Side-chain choices in a minibinder against a bacterial metallopeptidase family protein

The target is a bacterial protein of the metallopeptidase family, or possibly one domain of it. Its sequence is: MAYRPRHDPISPEAFAQLVQQAIADLPPPYAKLMESIAVVVEEEPPAEVLRDLEMDSEDDLLGLYQGHSLADESFFRPGGEPPPQISIYRGPILRLCETPEEVIQEVYDTVVHELGHHVGLGDEEMPY

The binding site is formed by several helices and neighbouring loops, and it mixes aromatic and aliphatic side chains with charged ones, mostly acidic. The binder is an 82-residue helical protein that meets the site with its first two helices and adjoining loops. Its starting sequence is: SNYHIDPEKYRGSIGKALKEIAKFPSPYTPKEYIDIYVQVVEDMYRDRPPGPIDEEQFERDLEALRKEAERLAKEAEEEAAQ

Predicted complex (target, then binder):
Amino acid sequence: MAYRPRHDPISPEAFAQLVQQAIADLPPPYAKLMESIAVVVEEEPPAEVLRDLEMDSEDDLLGLYQGHSLADESFFRPGGEPPPQISIYRGPILRLCETPEEVIQEVYDTVVHELGHHVGLGDEEMPY
Amino acid sequence: SNYHIDPEKYRGSIGKALKEIAKFPSPYTPKEYIDIYVQVVEDMYRDRPPGPIDEEQFERDLEALRKEAERLAKEAEEEAAQ
Repeated sequence: MAYRPRHDPISPEAFAQLVQQAIADLPPPYAKLMESIAVVVEEEPPAEVLRDLEMDSEDDLLGLYQGHSLADESFFRPGGEPPPQISIYRGPILRLCETPEEVIQEVYDTVVHELGHHVGLGDEEMPY
Repeated sequence: SNYHIDPEKYRGSIGKALKEIAKFPSPYTPKEYIDIYVQVVEDMYRDRPPGPIDEEQFERDLEALRKEAERLAKEAEEEAAQ
């Protein structure tokens, strides 16, 4: 019987605190990068994003990097594009994790993955 | 056999970024960028390794990646100084 919720569902406010903890846990070299990257929490990846990425399940997308990378010629231009953004998807992450510690670790790994895109790694250059 | 990092796989993306850093006012020195890049690669492999990690080979691979990045940084700086 599944009467009891999965160990008190983590509220959006509590989740945001765990995201900030994961960001604080990043090694010092990452702190400089995070100063120029917007991090936003969203509940689910939008359907149009899933279609654009040709993904079958929202549970496959835990985060998203939007913006130019440091390897792009346009990144350093004055008056250029909006700052890059990392979206962290609460729903998919909470469906994968059971404890706050697991959430922190999963958010950490998701942010590191998206930082890979920021520093210029392509999908084929990443192990995941 | 164990999976390892191939530094050649990363040459393109590192080289492009280091050329941009050398050409434009950048908040990052080449050393800072290389430190970040290598750290990101290491963290991704340790989080979800493609297979068992041979620690000695893994460390050699990361060092080779760092050496190649440092070589590319010097080339980018020399090119930008022309």

All structures and binding outcomes described here come from computation, not from measurement. Each variant is compared with the parent sequence, meaning the best design so far.

Q: Binder Val40, in the second helix, rests against target Tyr30 and hydrogen-bonds to it through the binder backbone. What does Val40→Gly do?

A: The variant is predicted to bind worse, so valine stays. Gly40 keeps the backbone hydrogen bond but loses the packing against Tyr30, and some contacts elsewhere disappear. Glycine probably leaves a gap at the interface, and its flexibility may also loosen the helix.

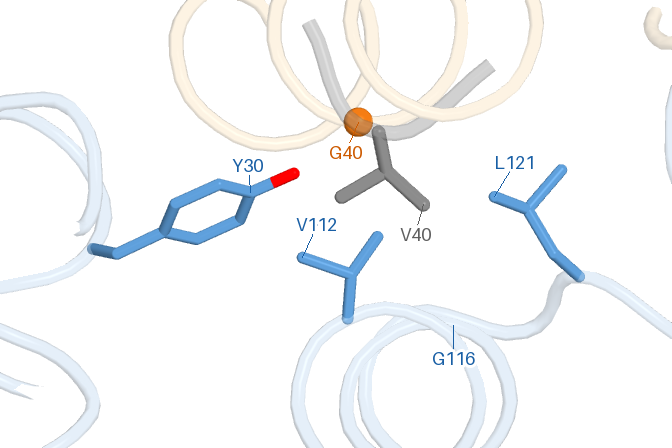
Val40→Gly near target Tyr30, Val112, Gly116 and Leu121, with the old side chain in gray, the new residue in orange and target residues in blue. These views use one predicted model apiece and draw its polar contacts as dashes; the text counts only contacts that most of the models share.

Q: Binder Phe24, in the loop after the first helix, lies against target Phe76. How does Phe24→Tyr compare?

A: Predicted binding is about the same, and the parent sequence stands. Tyrosine meets Phe76 as phenylalanine does, and its added hydroxyl appears to find no partner.

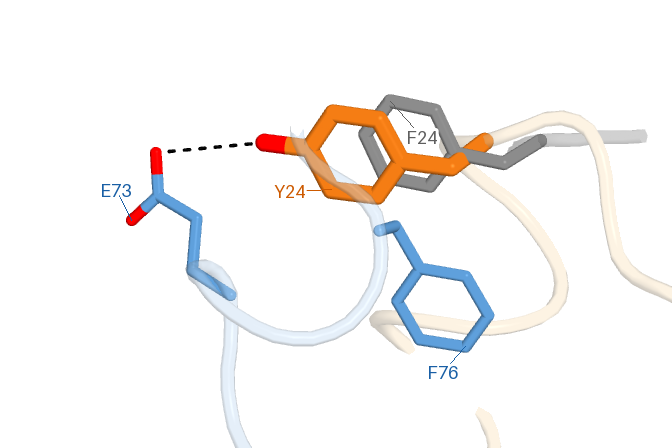
Phe24→Tyr beside target Glu73 and Phe76.

Q: Val40→His puts a polar ring in place of the binder valine that touches target Tyr30. What follows?

A: This mutation is expected to reduce affinity and is dropped. His40 hydrogen-bonds to the backbone of target Val112 and Gly116 and touches Leu121, but it gives up the contacts with Tyr30, and binder Gln39 loses its backbone bond to that residue too. The new contacts apparently do not repay a poorer fit against Tyr30.

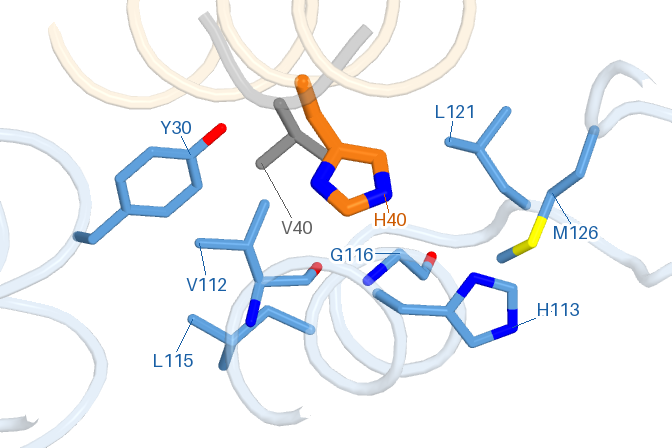
Val40→His among target Tyr30, Val112, Gly116 and Leu121.

Q: Binder Lys9, early in the first helix, hydrogen-bonds to the backbone of target Glu124 and leans on Glu125. How does Lys9→Pro fare?

A: It scores about level with the parent sequence and is not kept. Pro9 loses the hydrogen bond and only grazes Glu125, which suggests that these contacts contribute little. Proline is also generally easier to accommodate near the start of a helix than in its middle.

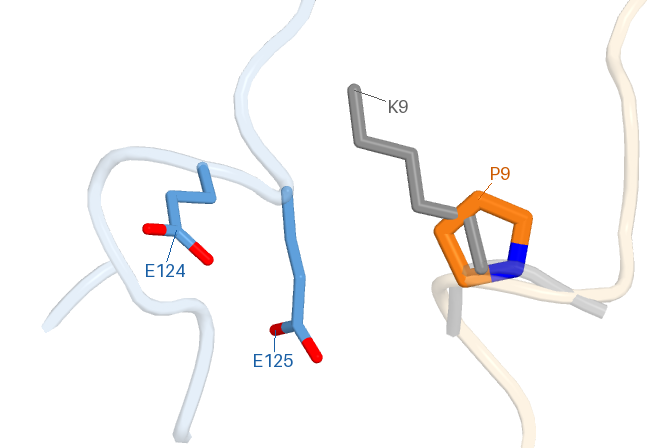
Lys9→Pro next to target Glu124 and Glu125.

Q: Binder Ala17, in the first helix, touches target Ala71, while binder Arg71, in the third, has no lasting contact with the target. What comes of Ala17→Leu/Arg71→Lys?

A: Expected affinity hardly moves, and neither mutation is retained. Leu17 reaches target Leu70 as well as Ala71, and binder Lys71 remains unengaged. Binder Tyr28 loses its own contact with Leu70, so the pair may simply redistribute the packing.

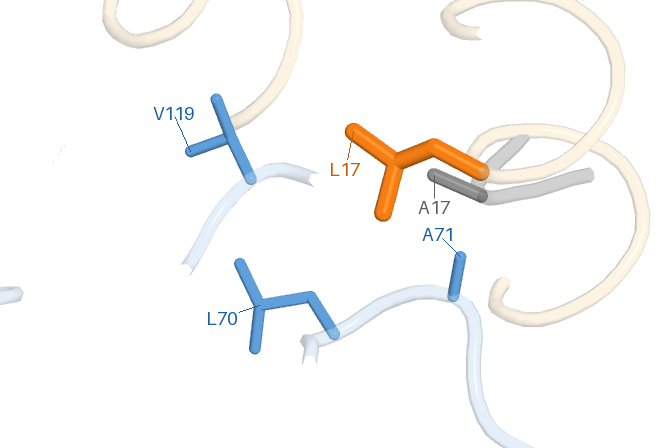
Ala17→Leu with target Leu70, Ala71 and Val119.

Q: Binder Met44, in the second helix, lies against Met126, Pro127 and Tyr128 at the end of the target chain. What is the effect of Met44→Val?

A: The variant is predicted to bind about as well, and the parent sequence is unchanged. The shorter valine still touches Pro127 and Tyr128 but no longer reaches Met126, so that contact seems dispensable here.

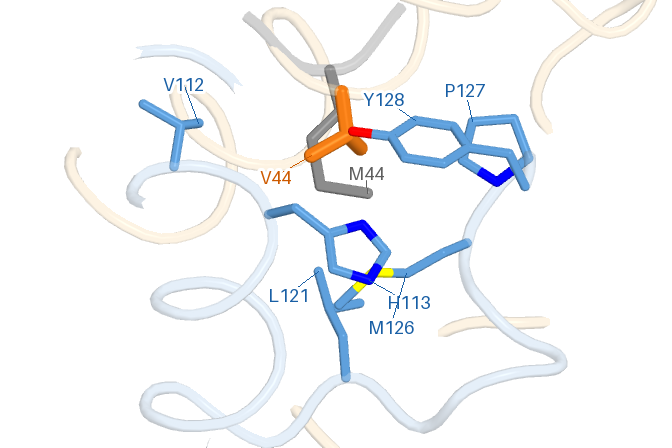
Met44→Val near target Met126, Pro127 and Tyr128.

Q: Lys9→Arg keeps a positive charge where the binder's lysine meets target Glu124 and Glu125. Does the prediction change?

A: Not appreciably, so lysine remains. Arg9 keeps these contacts and adds a hydrogen bond to the backbone of target Met126. Such a bond may gain little over the bonds that both partners could make with water.

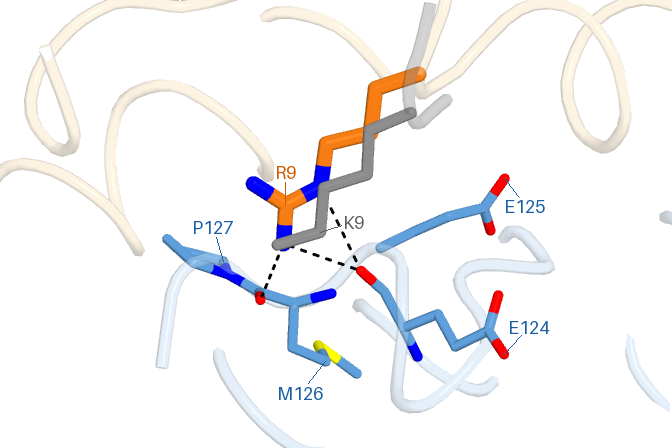
Lys9→Arg alongside target Glu124, Glu125 and Met126.

Q: Binder Val40 sits against target Tyr30, and binder Asp43, a helical turn away, hydrogen-bonds to the same residue. What happens with Val40→Arg/Asp43→Glu?

A: Predicted binding is far weaker, and the pair is discarded. The binder cannot be placed reliably on the target, so no new contacts can be described. A long, charged arginine plausibly fits badly in the valine's place, but the share of each mutation is unknown.

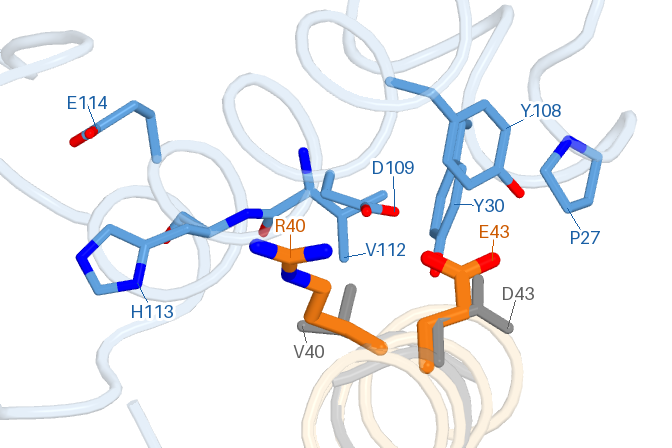
Val40→Arg/Asp43→Glu, superimposed on the pose of the parent sequence, near target Tyr30, Tyr108, Asp109 and Val112.

Q: Binder Tyr45, late in the second helix, contacts target Pro127. What does removing its hydroxyl by Tyr45→Phe do?

A: The two designs score alike, and tyrosine stays. Phe45 still covers Pro127, which suggests that the ring alone is enough for this contact.

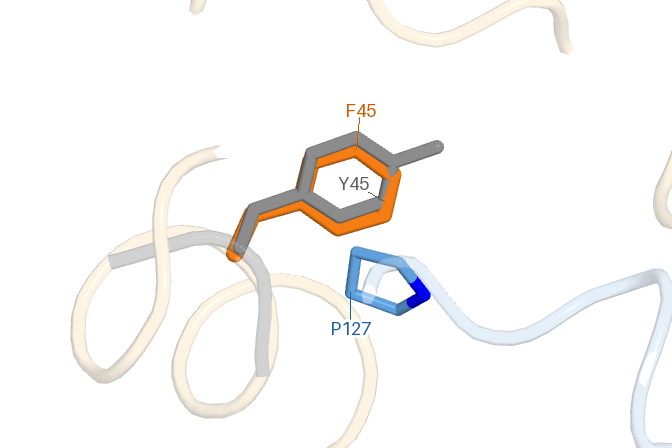
Tyr45→Phe beside target Pro127.

Q: Binder Asp47, at the end of the second helix, lies against target Asp109. How does Asp47→Arg compare?

A: It scores above the parent sequence and is carried forward. Arg47 forms a salt bridge with target Asp109, hydrogen-bonds to Gln105 and rests on Tyr108. The likely reason is that repulsion between neighbouring negative charges becomes attraction, while the longer side chain reaches more of the target helix.

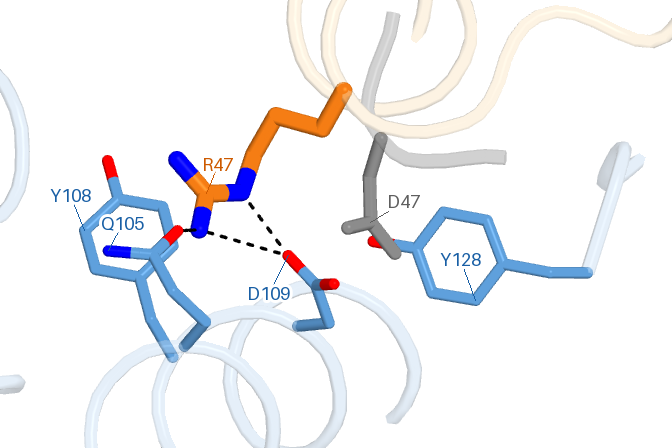
Asp47→Arg with target Gln105, Tyr108 and Asp109.

Q: With Arg47 in place, Phe24→His changes the binder ring that meets target Phe76. What is the result?

A: The mutation is expected to enhance affinity and joins the parent sequence. His24 still contacts Phe76. Elsewhere, binder Ala17 gains target Leu70 and binder Gln39 gains target Pro29, while other contacts lapse. A smaller, more polar ring may suit this loop better than phenylalanine or tyrosine, but the contacts do not clearly explain the gain.

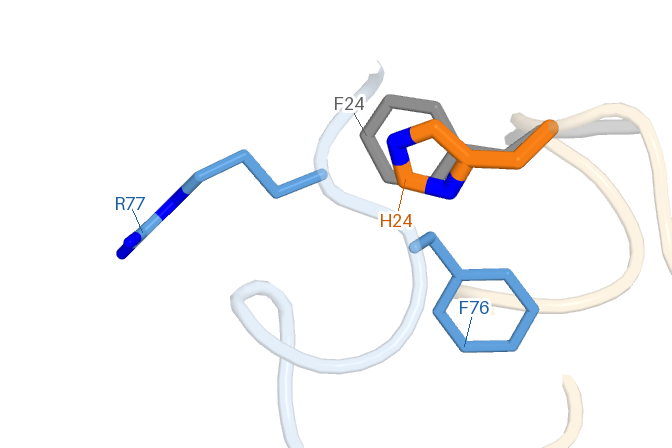
Phe24→His next to target Phe76 and Arg77.

Q: Binder Tyr37, in the second helix, presses on target Val119 and Leu121. How does Tyr37→Val fare?

A: Predicted binding is stronger, and this variant becomes the parent sequence. Val37 touches the same residues, so the contacts alone give no explanation. Perhaps a compact nonpolar side chain fits this aliphatic patch more easily than a bulky ring with a hydroxyl.

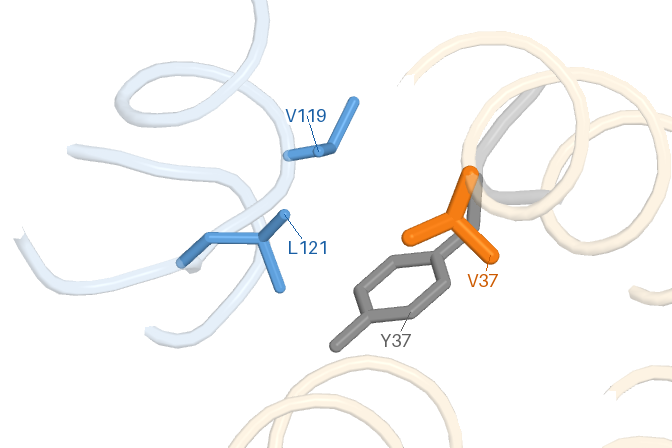
Tyr37→Val against target Val119 and Leu121.

Q: Binder Asp43 now hydrogen-bonds to target Tyr30 and Tyr108 and also packs against Tyr30. What does Asp43→Gly do?

A: It is expected to hurt binding, so aspartate is retained. Gly43 makes no consistent contact with the target. The lost bonds to the tyrosines probably matter, as may glycine's low preference for helices.

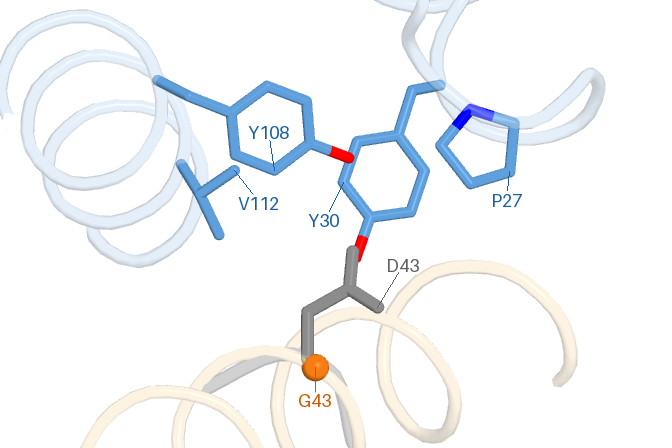
Asp43→Gly near target Pro27, Tyr30 and Tyr108.

Q: Binder Lys9 still bonds to the backbone of target Glu124 and touches Glu125. What about Lys9→His?

A: Predicted affinity is essentially unchanged, and the mutation is left out. His9 reproduces the lysine's contacts. Since proline, arginine and histidine all score much like lysine, this position appears tolerant.

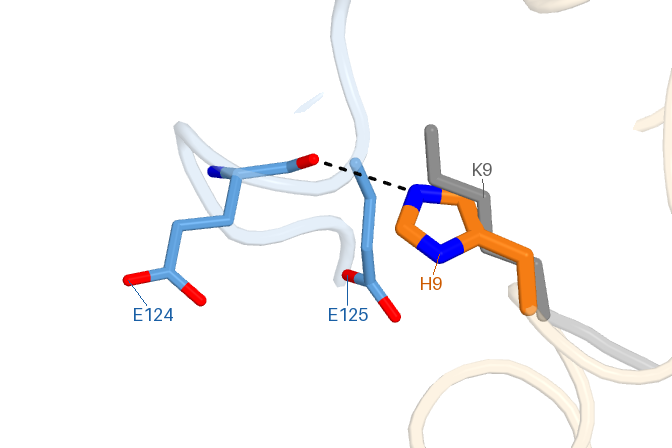
Lys9→His beside target Glu124 and Glu125.

Q: Binder Lys16, in the first helix, rests on target Ala71. How does Lys16→Arg score?

A: It is roughly even with the parent sequence, which keeps its lysine. Arg16 only brushes Ala71, so close packing from this position seems to count for little.

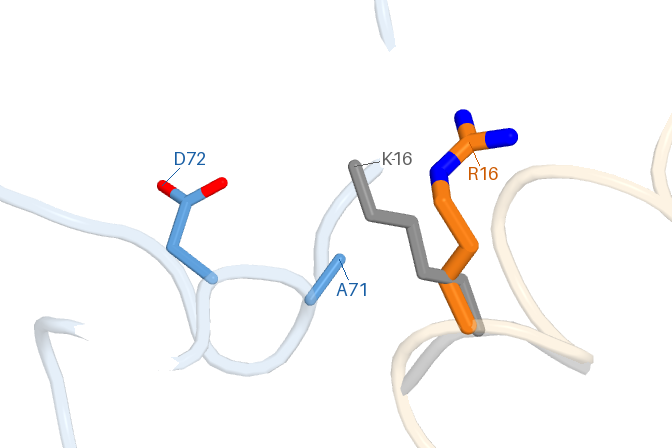
Lys16→Arg near target Ala71 and Asp72.

Q: Binder Glu20, in the first helix, contacts target Asp72, Glu73 and Phe76, while binder Asp35, within the second, has no regular target partner. What follows from Glu20→Asp/Asp35→Pro?

A: The variant scores far below the parent sequence and is set aside. The binder adopts a different pose, in which Asp20 retains only Phe76 and Pro35 has no stable target contact. Proline may distort the helix that supplies much of the interface, and the shorter acid may lack reach, but their effects cannot be separated.

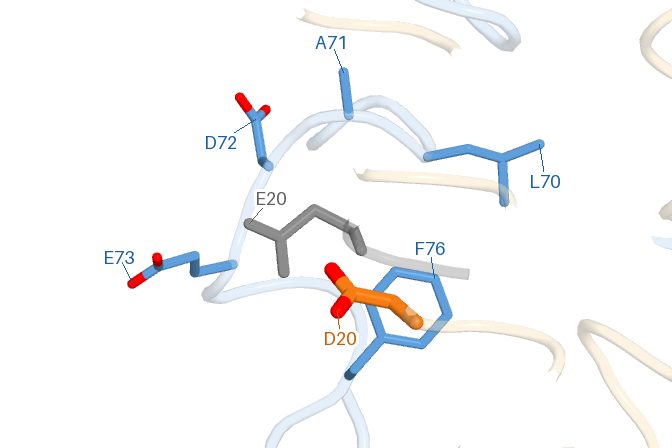
Glu20→Asp with target Asp72, Glu73 and Phe76.

Q: Binder Tyr10, in the first helix, touches target Leu121 and Glu125 and hydrogen-bonds to the latter's backbone. Binder Met44 lies on target Met126, Pro127 and Tyr128. What does Tyr10→Phe/Met44→Lys do?

A: This variant is predicted to bind better, and both mutations are kept. Phe10 retains only the packing against Glu125. Lys44 runs along target Val112, His113, Met126 and Pro127, and hydrogen-bonds to His113 and the backbone of Tyr128. Lysine may combine methionine's reach with a polar tip that both methionine and valine lack, although neither mutation can be credited alone.

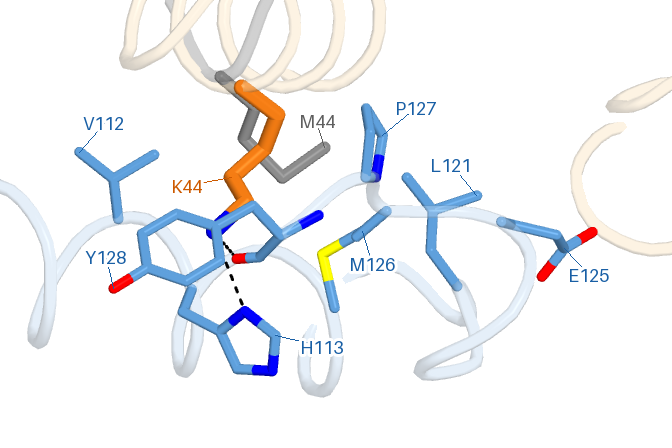
Met44→Lys among target Val112, His113, Met126, Pro127 and Tyr128.

The best design of the series carries Tyr10→Phe/Phe24→His/Tyr37→Val/Met44→Lys/Asp47→Arg. It scores far above the starting sequence, and its interface is predicted with confidence. Its sequence is: SNYHIDPEKFRGSIGKALKEIAKHPSPYTPKEYIDIVVQVVEDKYRRRPPGPIDEEQFERDLEALRKEAERLAKEAEEEAAQ

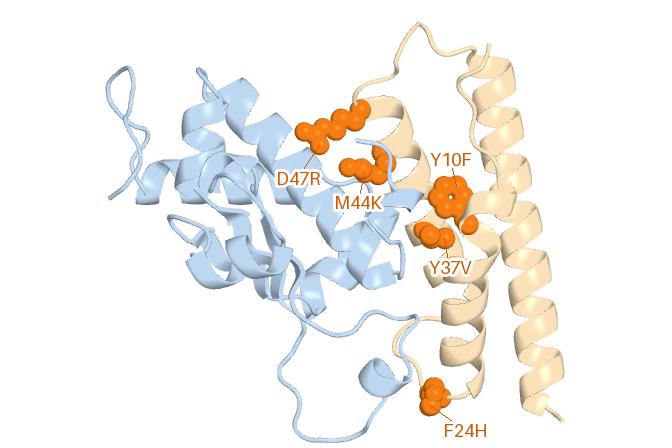
The whole final complex, with the target in pale blue, the binder in pale orange and the side chains that differ from the start as orange spheres.

The predictions favor a binder whose second helix carries much of the interface. They prefer compact nonpolar side chains at binder positions 37 and 40, with one valine on target Val119 and Leu121 and the other on target Tyr30 and Gly116. Further along, they favor polar partners: binder Asp43 bonding to target Tyr30, and a positive Arg47, which in the final complex pairs with target Glu106 and Asp109. Binder Lys44, reaching target His113 and Tyr128, is favored in combination with Phe10. In the loop, binder His24 is preferred to phenylalanine beside target Phe76.

Binder Tyr28, Tyr33 and Ile36 cover nonpolar surface that includes target Leu33, Leu70 and Val119, though no variant tests them. The substitutions at binder positions 9, 16 and 45 make little predicted difference. The predictions argue against an acid facing target Asp109, glycine at binder position 40 or 43, and a larger polar side chain at position 40. On the less certain evidence of a paired mutation, they also disfavor a proline within the binder's second helix combined with a shorter side chain at position 20.